# Fitting a Nanobody to a Helix and Strand Surface

A surface that mixes greasy side chains with charges and backbone polar groups poses a double problem: a binder must cover the hydrocarbon without stranding the groups that need hydrogen bonds. The target here, a DUF3168 domain-containing protein from Betaproteobacteria, offered such a surface, built from helix and strand. Structures and changes in binding were all computed, and none was confirmed by experiment.

Target sequence: MADPLAWEMALTRAEFLRLLPVAVGDAPFRIDGDGIVSNGGPPPWRIRLEDRPPRAFGPVGIPVLAVTLEVDADGAARDAFIARFLLGYQRAGG

Starting nanobody (VHH) sequence: QVQLQESGGGLVQAGGSLRLSCAASGSSISGRLVGWYRQAPGKQREFVAISFQTLEYEAGSVKGRFTISRDNAKNTVYLQMNSLEPEDTAVYYCNVNIGYDEYWGQGTQVTVSA

Computed backbone of the complex, before any changes:
């Protein structure tokens, strides 16, 4: 398994899941607790989510979601998946 | 409107280092998907590095040698390029995605001599 990528996003778990199909190009997946697993490939991938305390922004809290992504690919295929995945969240999230 | 200006390219010997900068104007890059791509003569444009929110990711071909970073206060994206090889010779372009729009700089030439 290639090295995992881990980062935080300013969105709720529900919003992350709503946008996920677009981010993975409508590839099928299943949700298993805190984990999300692709239903095959190419490439196979796995995501784990962790809700974190909200970040203060004036009188409101900004949601914080920790995301870990594993992509079972290397080289150009890995790069392409990651770039498309991130672009999906940028475009959908505004 | 949104404009991107790259700088920091040039001629360097193999093993050397360069730091590319991409200054954005017309919109904030904070939290935006930003990246670096490169194109050598006769080749297709190649992904180099991307940053989104707290994530920084470099392509496998440059991992360990190149590092993307940003300074949101200066509205600028950087690419630190170490241990440069002749194969890194290309025009380097910065890219910023804002909503549904994609913006590119004009590019900066990087030439690595043996």
């Amino acid at each position: 398994m290639a090295d995992p990528l881990a980062w935080e996003m300013a969105l709720t778990r529900a919003e992350f899941l709503r946008l996920l199909p677009v981010a993975v190009g409508d590839a099928p997946f299943r949700i298993d607790g805190d984990g999300i697993v692709s239903n095959g490939g190419p490439p196979p991938w796995r995501i784990r989510l962790e809700d974190r305390p909200p970040r203060a922004f004036g009188p409101v809290g900004i949601p914080v979601l920790a995301v870990t992504l594993e992509v079972d690919a290397d080289g150009a295929a890995r790069d392409a998946f990651i770039a498309r995945f991130l672009l999906g969240y940028q475009r959908a999230g505004g | 409107q949104v404009q991107l200006q790259e700088s920091g390219g040039g001629l360097v010997q193999a093993g050397g280092s360069l730091r590319l900068s991409c200054a954005a104007s017309g919109s904030s890059i904070s939290g935006r998907l930003v990246g670096w791509y490169r194109q050598a003569p006769g080749k297709q444009r190649e992904f180099v590095a991307i940053s989104f929110q707290t994530l920084e990711y470099e392509a496998g071909s440059v991992k360990g040698r190149f590092t993307i970073s940003r300074d949101n206060a200066k509205n600028t994206v950087y690419l630190q390029m170490n241990s440069l090889e002749p194969e890194d010779t290309a025009v380097y372009y910065c890219n910023v995605n804002i909503g549904y729009d994609e913006y590119w700089g004009q590019g900066t030439q990087v030439t690595v001599s043996a």

Residues are numbered sequentially along each chain, not by an antibody scheme. In the starting model, the nanobody's CDR2 loop spanned the target's strand (Leu5 to Met9) and helix (Arg78 to Arg91), while CDR1 and CDR3 met the helix around target Gln90. Each step made replacements in the nanobody and was compared with the incumbent, the best design up to that point.

## Step 1. p.Phe52Tyr, p.Thr54Gln and p.Leu55Ser

All three replacements lay in CDR2. Phe52 had rested against target Leu86, Tyr89 and Gln90, Thr54 had hydrogen-bonded to the backbone of target Glu8, and Leu55 had covered target Trp7 and Leu86.

The combination was computed to be strongly unfavorable. No reliable complex emerged. Exchanging leucine for a small polar serine plausibly cost hydrophobic contact, but the three effects could not be separated.

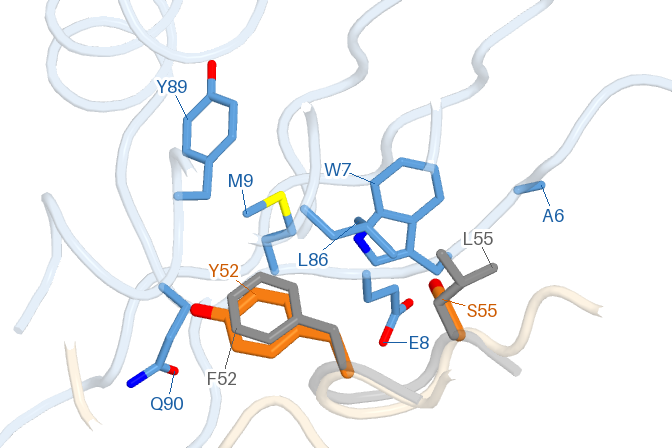
Replacements p.Phe52Tyr and p.Leu55Ser overlaid on the earlier pose near target Trp7, Leu86 and Tyr89, with old side chains gray, new ones orange and target residues blue. In every panel, a dashed line is a polar contact in that particular model; only those that persist from model to model count as bonds in the text.

## Step 2. p.Ser30Gly, p.Phe52Leu and p.Thr54Ser

Ser30 in CDR1 had no persistent target contact. Phe52 lay on the target helix, and Thr54 bonded to the target strand.

Predicted binding was reduced, and the variant's placement was uncertain. Every replacement shortened a side chain, so lost packing was a reasonable suspicion, though none could be singled out.

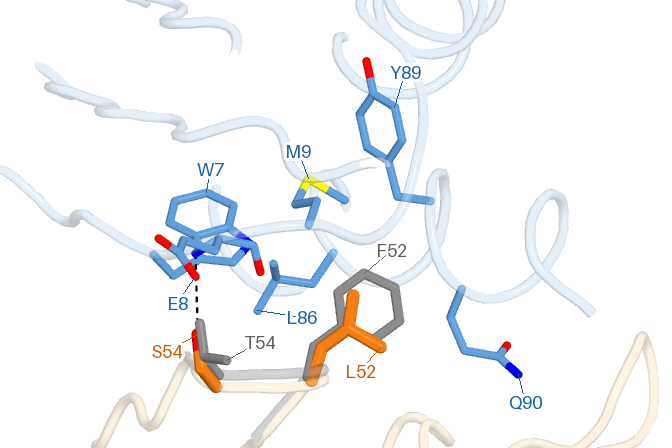
Replacements p.Phe52Leu and p.Thr54Ser near target Glu8, Leu86, Tyr89 and Gln90.

## Step 3. p.Phe52Ile

This replacement alone exchanged the ring lying against target Leu86, Tyr89 and Gln90 for an aliphatic side chain.

The result was a large predicted loss, with no dependable binding geometry. Hydrophobicity alone was evidently insufficient. Isoleucine, which branches at its beta carbon, probably lacked the reach and flat face of the ring.

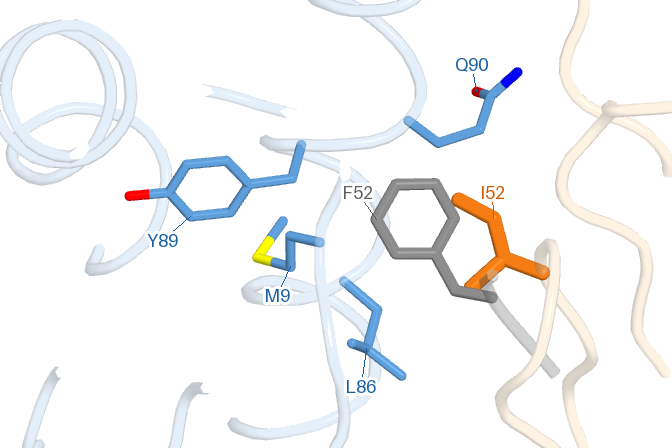
Replacement p.Phe52Ile beside target Met9, Leu86, Tyr89 and Gln90.

## Step 4. p.Tyr57Ile

Tyr57 in CDR2 had packed against target Leu5, Asp79 and Ile82 and formed hydrogen bonds with target Arg78 and Asp79.

The variant scored below the incumbent and could not be positioned with confidence. Tyrosine likely suited this mixed patch because it joins a packing surface to a hydroxyl group, whereas isoleucine offers charged neighbors nothing polar.

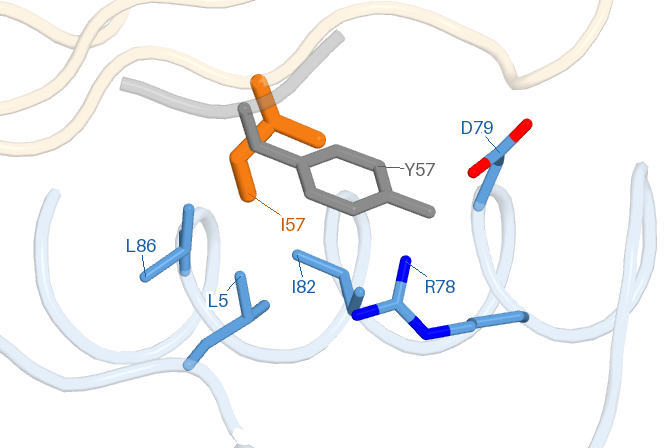
Replacement p.Tyr57Ile among target Leu5, Arg78, Asp79 and Ile82.

## Step 5. p.Arg32Lys, p.Phe52Tyr and p.Gln53His

Arg32 in CDR1 had only grazed target Gln90 and Gly94. Phe52 sat on the target helix, while Gln53 in CDR2 touched target Met9 and bonded to the backbone of target Ala10.

The variant came out ahead in the prediction and became the incumbent, carrying all three replacements forward. Tyr52 kept the ring's contacts, added target Met9 and hydrogen-bonded to the backbone of target Gln90 and Gly94. His53 retained Met9 and bonded to the Gly94 backbone, while Lys32 merely brushed Gln90.

The added hydroxyl offered an attractive explanation, although its contribution was not isolated. Tyrosine's acceptance here also shifted suspicion for step 1 toward Gln54 or Ser55.

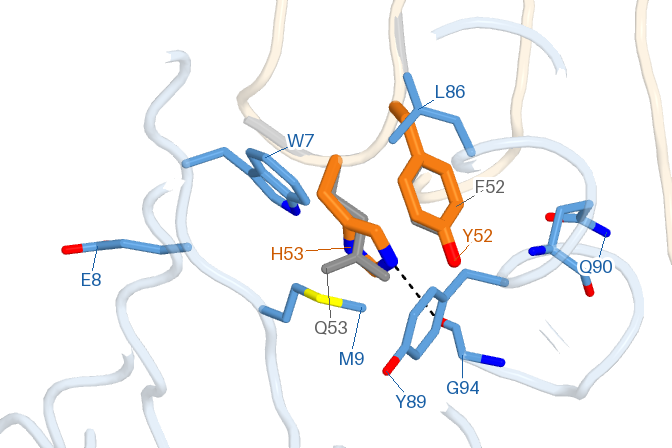
Replacements p.Phe52Tyr and p.Gln53His near target Met9, Tyr89, Gln90 and Gly94.

## Step 6. p.Leu33Ile

Leu33 in CDR1 had nestled against Leu86, Leu87 and Gln90 of the target helix.

Its isomer scored far below the incumbent, and no convincing complex was obtained. Since the two side chains have nearly the same volume, shape was the likely cause: isoleucine moves the branch next to the backbone, where it may have disturbed the fit.

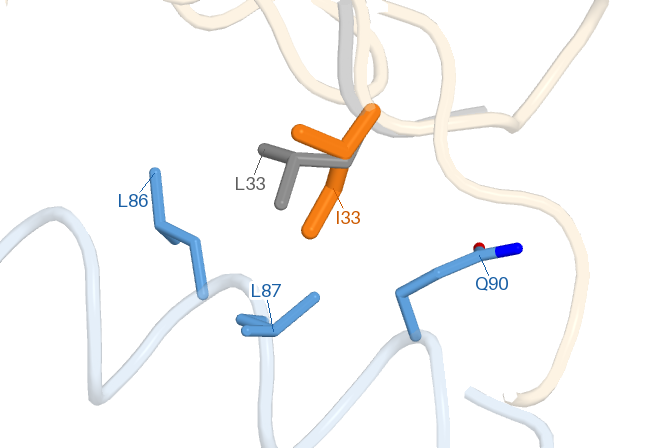
Replacement p.Leu33Ile facing target Leu86, Leu87 and Gln90.

## Step 7. p.Leu33Met

The same leucine, with its contacts to target Leu86, Leu87 and Gln90, gave way to an unbranched side chain.

This was computed to be unfavorable. Met33 reached the same target residues, so the contacts did not explain the difference. A flexible methionine may have filled the space less snugly than leucine.

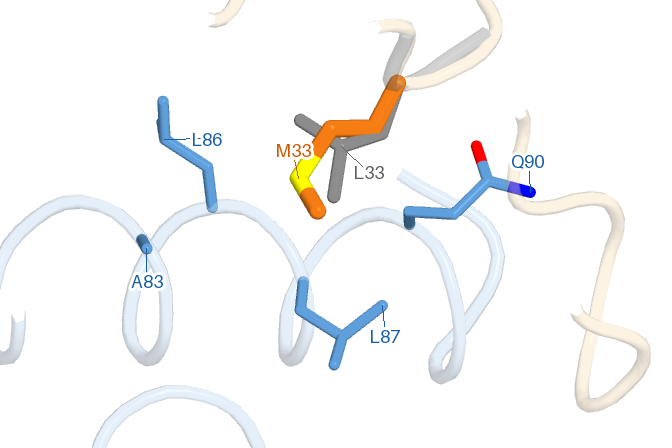
Replacement p.Leu33Met near target Ala83, Leu86, Leu87 and Gln90.

## Step 8. p.Gly31Leu, p.Leu55Met and p.Ile98Thr

Gly31 in CDR1 and Ile98 in CDR3 had made only glancing contact with target Gln90. Leu55 had bridged Trp7 on the target strand and Leu86 on the helix.

Predicted binding was sharply reduced, and the model gave no trustworthy arrangement. Disturbing that hydrophobic bridge was one possible cause, but this variant could not distinguish it from the other changes.

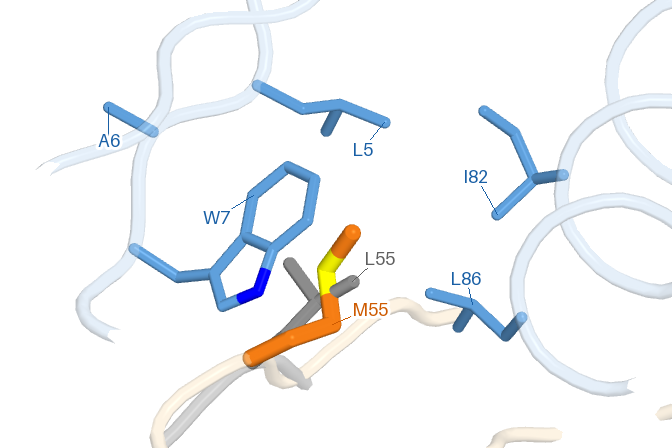
Replacement p.Leu55Met near target Leu5, Trp7, Ile82 and Leu86.

## Step 9. p.Gly31Leu

Here Gly31, which had scarcely met target Gln90, was replaced on its own.

A large predicted gain followed, and the variant became the incumbent. Leu31 packed against Ala10 in a target loop, and the nanobody's His53 gained both packing against Ala10 and a hydrogen bond to its backbone. Leucine probably filled unused space and helped seat CDR2. The loss in step 8 therefore appeared to involve Met55, Thr98 or both.

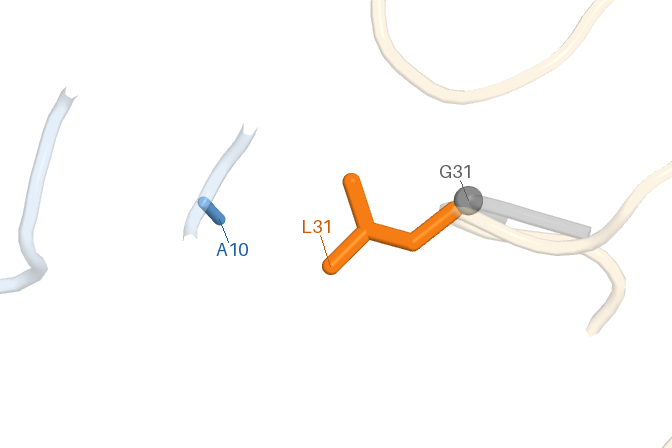
Replacement p.Gly31Leu beside target Ala10.

## Step 10. p.Tyr100Leu

Tyr100 in CDR3 had leaned against Arg91 of the target helix.

Predicted binding was improved, and Leu100 joined the incumbent. It preserved the Arg91 contact, while the nanobody's Asn97 packed against target Gln90, a contact it had also made in the starting design. Arginine has a hydrocarbon stem that leucine can cover, and the smaller side chain may have let CDR3 settle more closely.

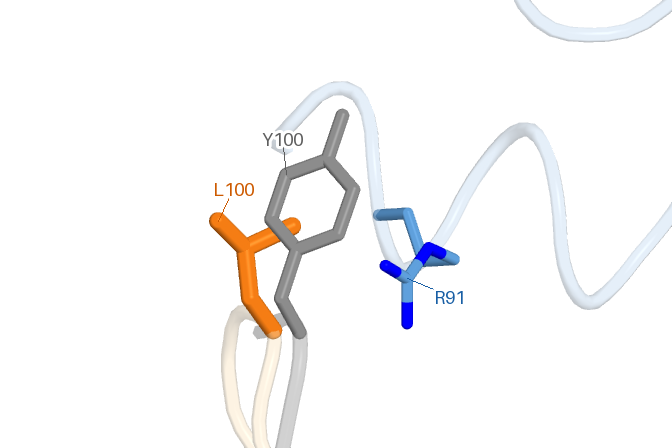
Replacement p.Tyr100Leu beside target Arg91.

## Step 11. p.Leu33Asn

In this incumbent, Leu33 packed against target Leu86, Leu87 and Gln90, and its backbone hydrogen-bonded to Gln90.

The asparagine variant came out behind in the prediction. Asn33 kept the Leu87 and Gln90 interactions but traded packing on Leu86 for a hydrogen bond to its backbone. Elsewhere, nanobody Phe47 took over target Ala83 from Ile50, and nanobody Asn97 reached target Leu87. Asparagine resembles leucine in outline, but its new bond apparently did not repay the cost of burying an amide against leucines.

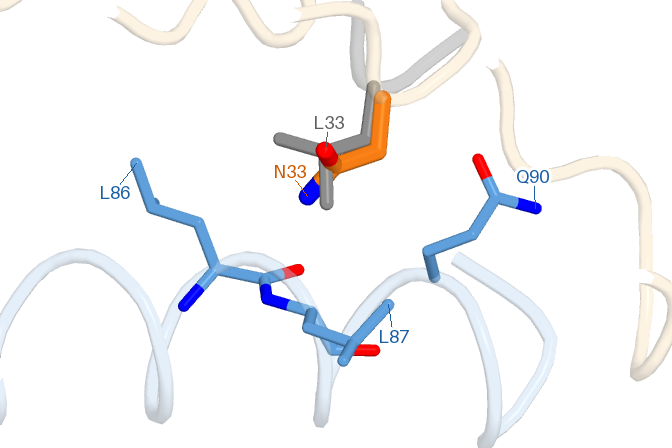
Replacement p.Leu33Asn facing target Leu86, Leu87 and Gln90.

## Step 12. p.Tyr52Leu

Tyr52 had contacted target Met9, Leu86, Tyr89 and Gln90, with hydrogen bonds to the backbone of Gln90 and Gly94.

The replacement was computed to be highly unfavorable. Leu52 reached only Leu86 and Tyr89 and made neither bond. Other interactions vanished too: nanobody Leu33 lost its backbone bond to target Gln90, Ile50 left target Ala83, and Thr54 lost its backbone pairing with target Glu8. The ring thus seemed to brace the wider interface.

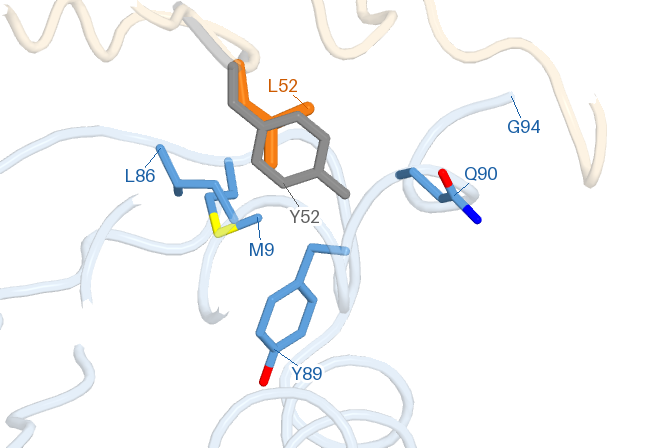
Replacement p.Tyr52Leu among target Met9, Leu86, Tyr89, Gln90 and Gly94.

## Step 13. p.Leu33Trp

The leucine seated against target Leu86, Leu87 and Gln90 was exchanged for the largest aromatic side chain.

The variant fell far behind in the prediction and had no well-defined bound position. The indole was probably too bulky. Together with isoleucine, methionine and asparagine, it suggested a site selective for size, shape and hydrophobicity at once.

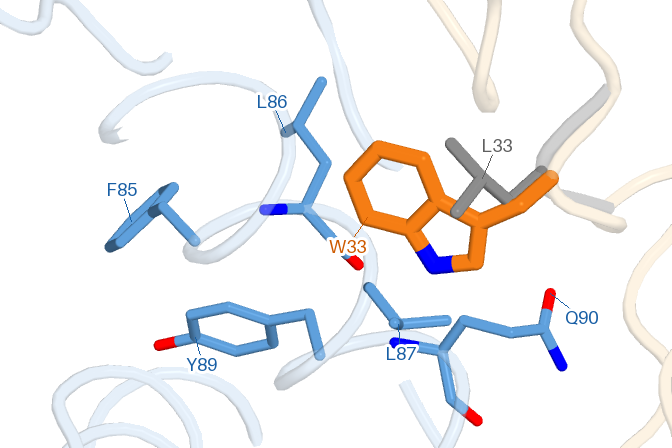
Replacement p.Leu33Trp overlaid on the earlier pose near target Leu86, Leu87 and Gln90.

## Step 14. p.Tyr52Ile, p.Tyr57Ile and p.Gly99Asp

Tyr52 had linked target Met9 to the helix around Gln90, and Tyr57 had covered target Leu5 and Ile82 while bonding to Asp79. Gly99 in CDR3 had only skimmed target Gln90 and Arg91.

A large predicted loss resulted, and the docking was unresolved. This agreed with steps 3 and 4, where each isoleucine had been unfavorable alone. The effect of Asp99 remained unknown.

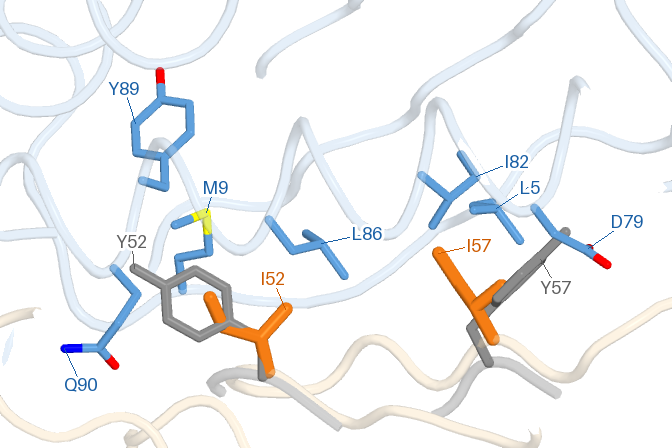
Replacements p.Tyr52Ile and p.Tyr57Ile overlaid on the earlier pose near target Leu5, Asp79, Ile82, Leu86 and Tyr89.

## Step 15. p.Leu100Ile

Leu100, which lay against target Arg91, was exchanged for its isomer.

Predicted binding was essentially unchanged, and the incumbent was retained. Ile100 made only slight contact with Arg91, and nanobody Ile50 lost its packing on target Ala83. Close contact with the arginine therefore seemed dispensable, and the gain in step 10 may have owed more to removing tyrosine's bulk.

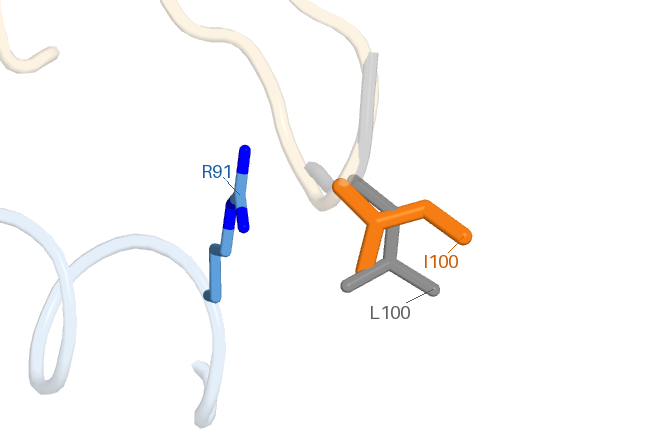
Replacement p.Leu100Ile beside target Arg91.

## Step 16. p.Lys32Arg

Lys32 had lightly touched target Gln90, and this replacement restored the starting residue.

The variant scored level with the incumbent, so lysine stayed. Arg32 made the same marginal contact. Either basic side chain appeared acceptable, which suggested that the gain in step 5 came from Tyr52, His53 or both.

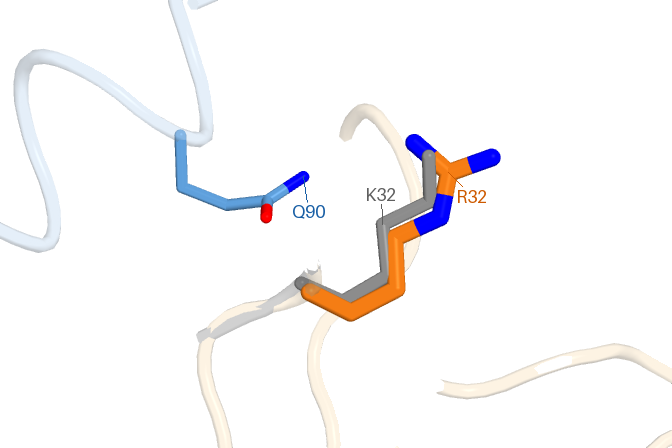
Replacement p.Lys32Arg beside target Gln90.

## Step 17. p.Tyr52Trp, p.Tyr57Gln and p.Asn97Phe

Tyr52 had hydrogen-bonded to the target backbone at Gln90 and Gly94, Tyr57 had bonded to target Asp79 beside Leu5 and Ile82, and Asn97 in CDR3 had packed against target Gln90.

This set scored far below the incumbent and yielded no credible complex. Two larger side chains may have crowded Gln90, while Gln57 gave up aromatic packing, but no single cause was established.

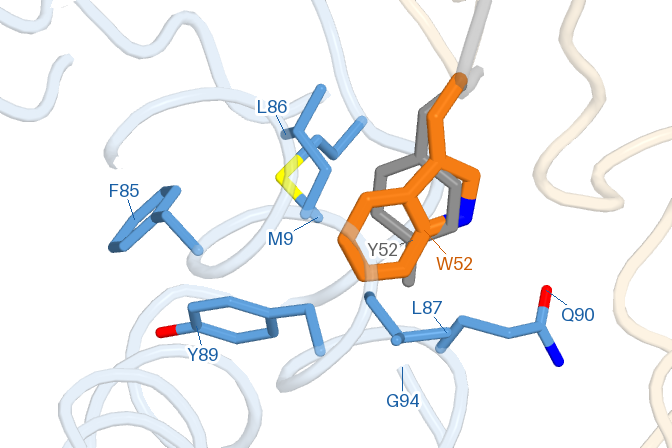
Replacement p.Tyr52Trp overlaid on the earlier pose near target Met9, Leu86, Tyr89, Gln90 and Gly94.

## The resulting design and the target's preferences

The best design was the incumbent from step 10, carrying p.Gly31Leu, p.Arg32Lys, p.Phe52Tyr, p.Gln53His and p.Tyr100Leu. It scored far above the starting nanobody, and its interface was modelled with confidence.

Final sequence: QVQLQESGGGLVQAGGSLRLSCAASGSSISLKLVGWYRQAPGKQREFVAISYHTLEYEAGSVKGRFTISRDNAKNTVYLQMNSLEPEDTAVYYCNVNIGLDEYWGQGTQVTVSA

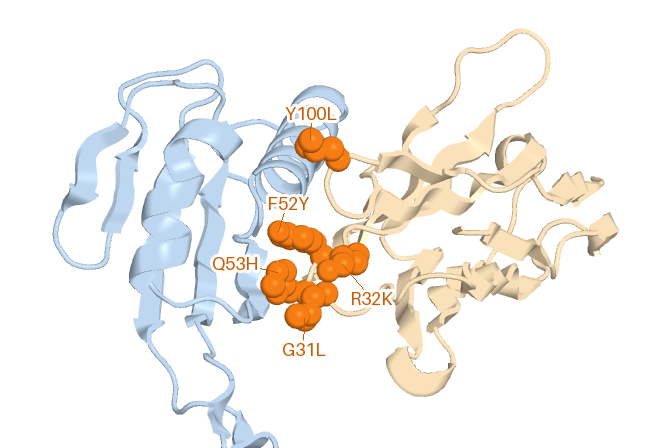
The whole final complex, with the target pale blue, the nanobody pale orange and side chains that differ from the start shown as orange spheres.

At the core, around target Leu86 and Gln90, the predictions favored leucine at nanobody position 33 and an aromatic ring at 52, with tyrosine there also bonding to the target backbone. Tyrosine at 57 suited the mixed patch of target Leu5, Asp79 and Ile82. Toward the edges, they favored leucine over glycine at 31, against target Ala10, and leucine or isoleucine over tyrosine at 100, near target Arg91. Position 32 accepted lysine or arginine.

Along the target strand and its adjoining loop, nanobody His53 and Thr54 supplied hydrogen bonds to the backbone, and Leu55 covered target Trp7. None was varied alone, so the case for keeping them was less direct.

The predictions disfavored aliphatic residues at 52, isoleucine at 57, and every tested departure from leucine at 33, whether beta-branched, flexible, polar or bulky. Overall, they favored preserving a closely fitted core of leucine and aromatic rings while adjusting hydrophobic side chains at its rim.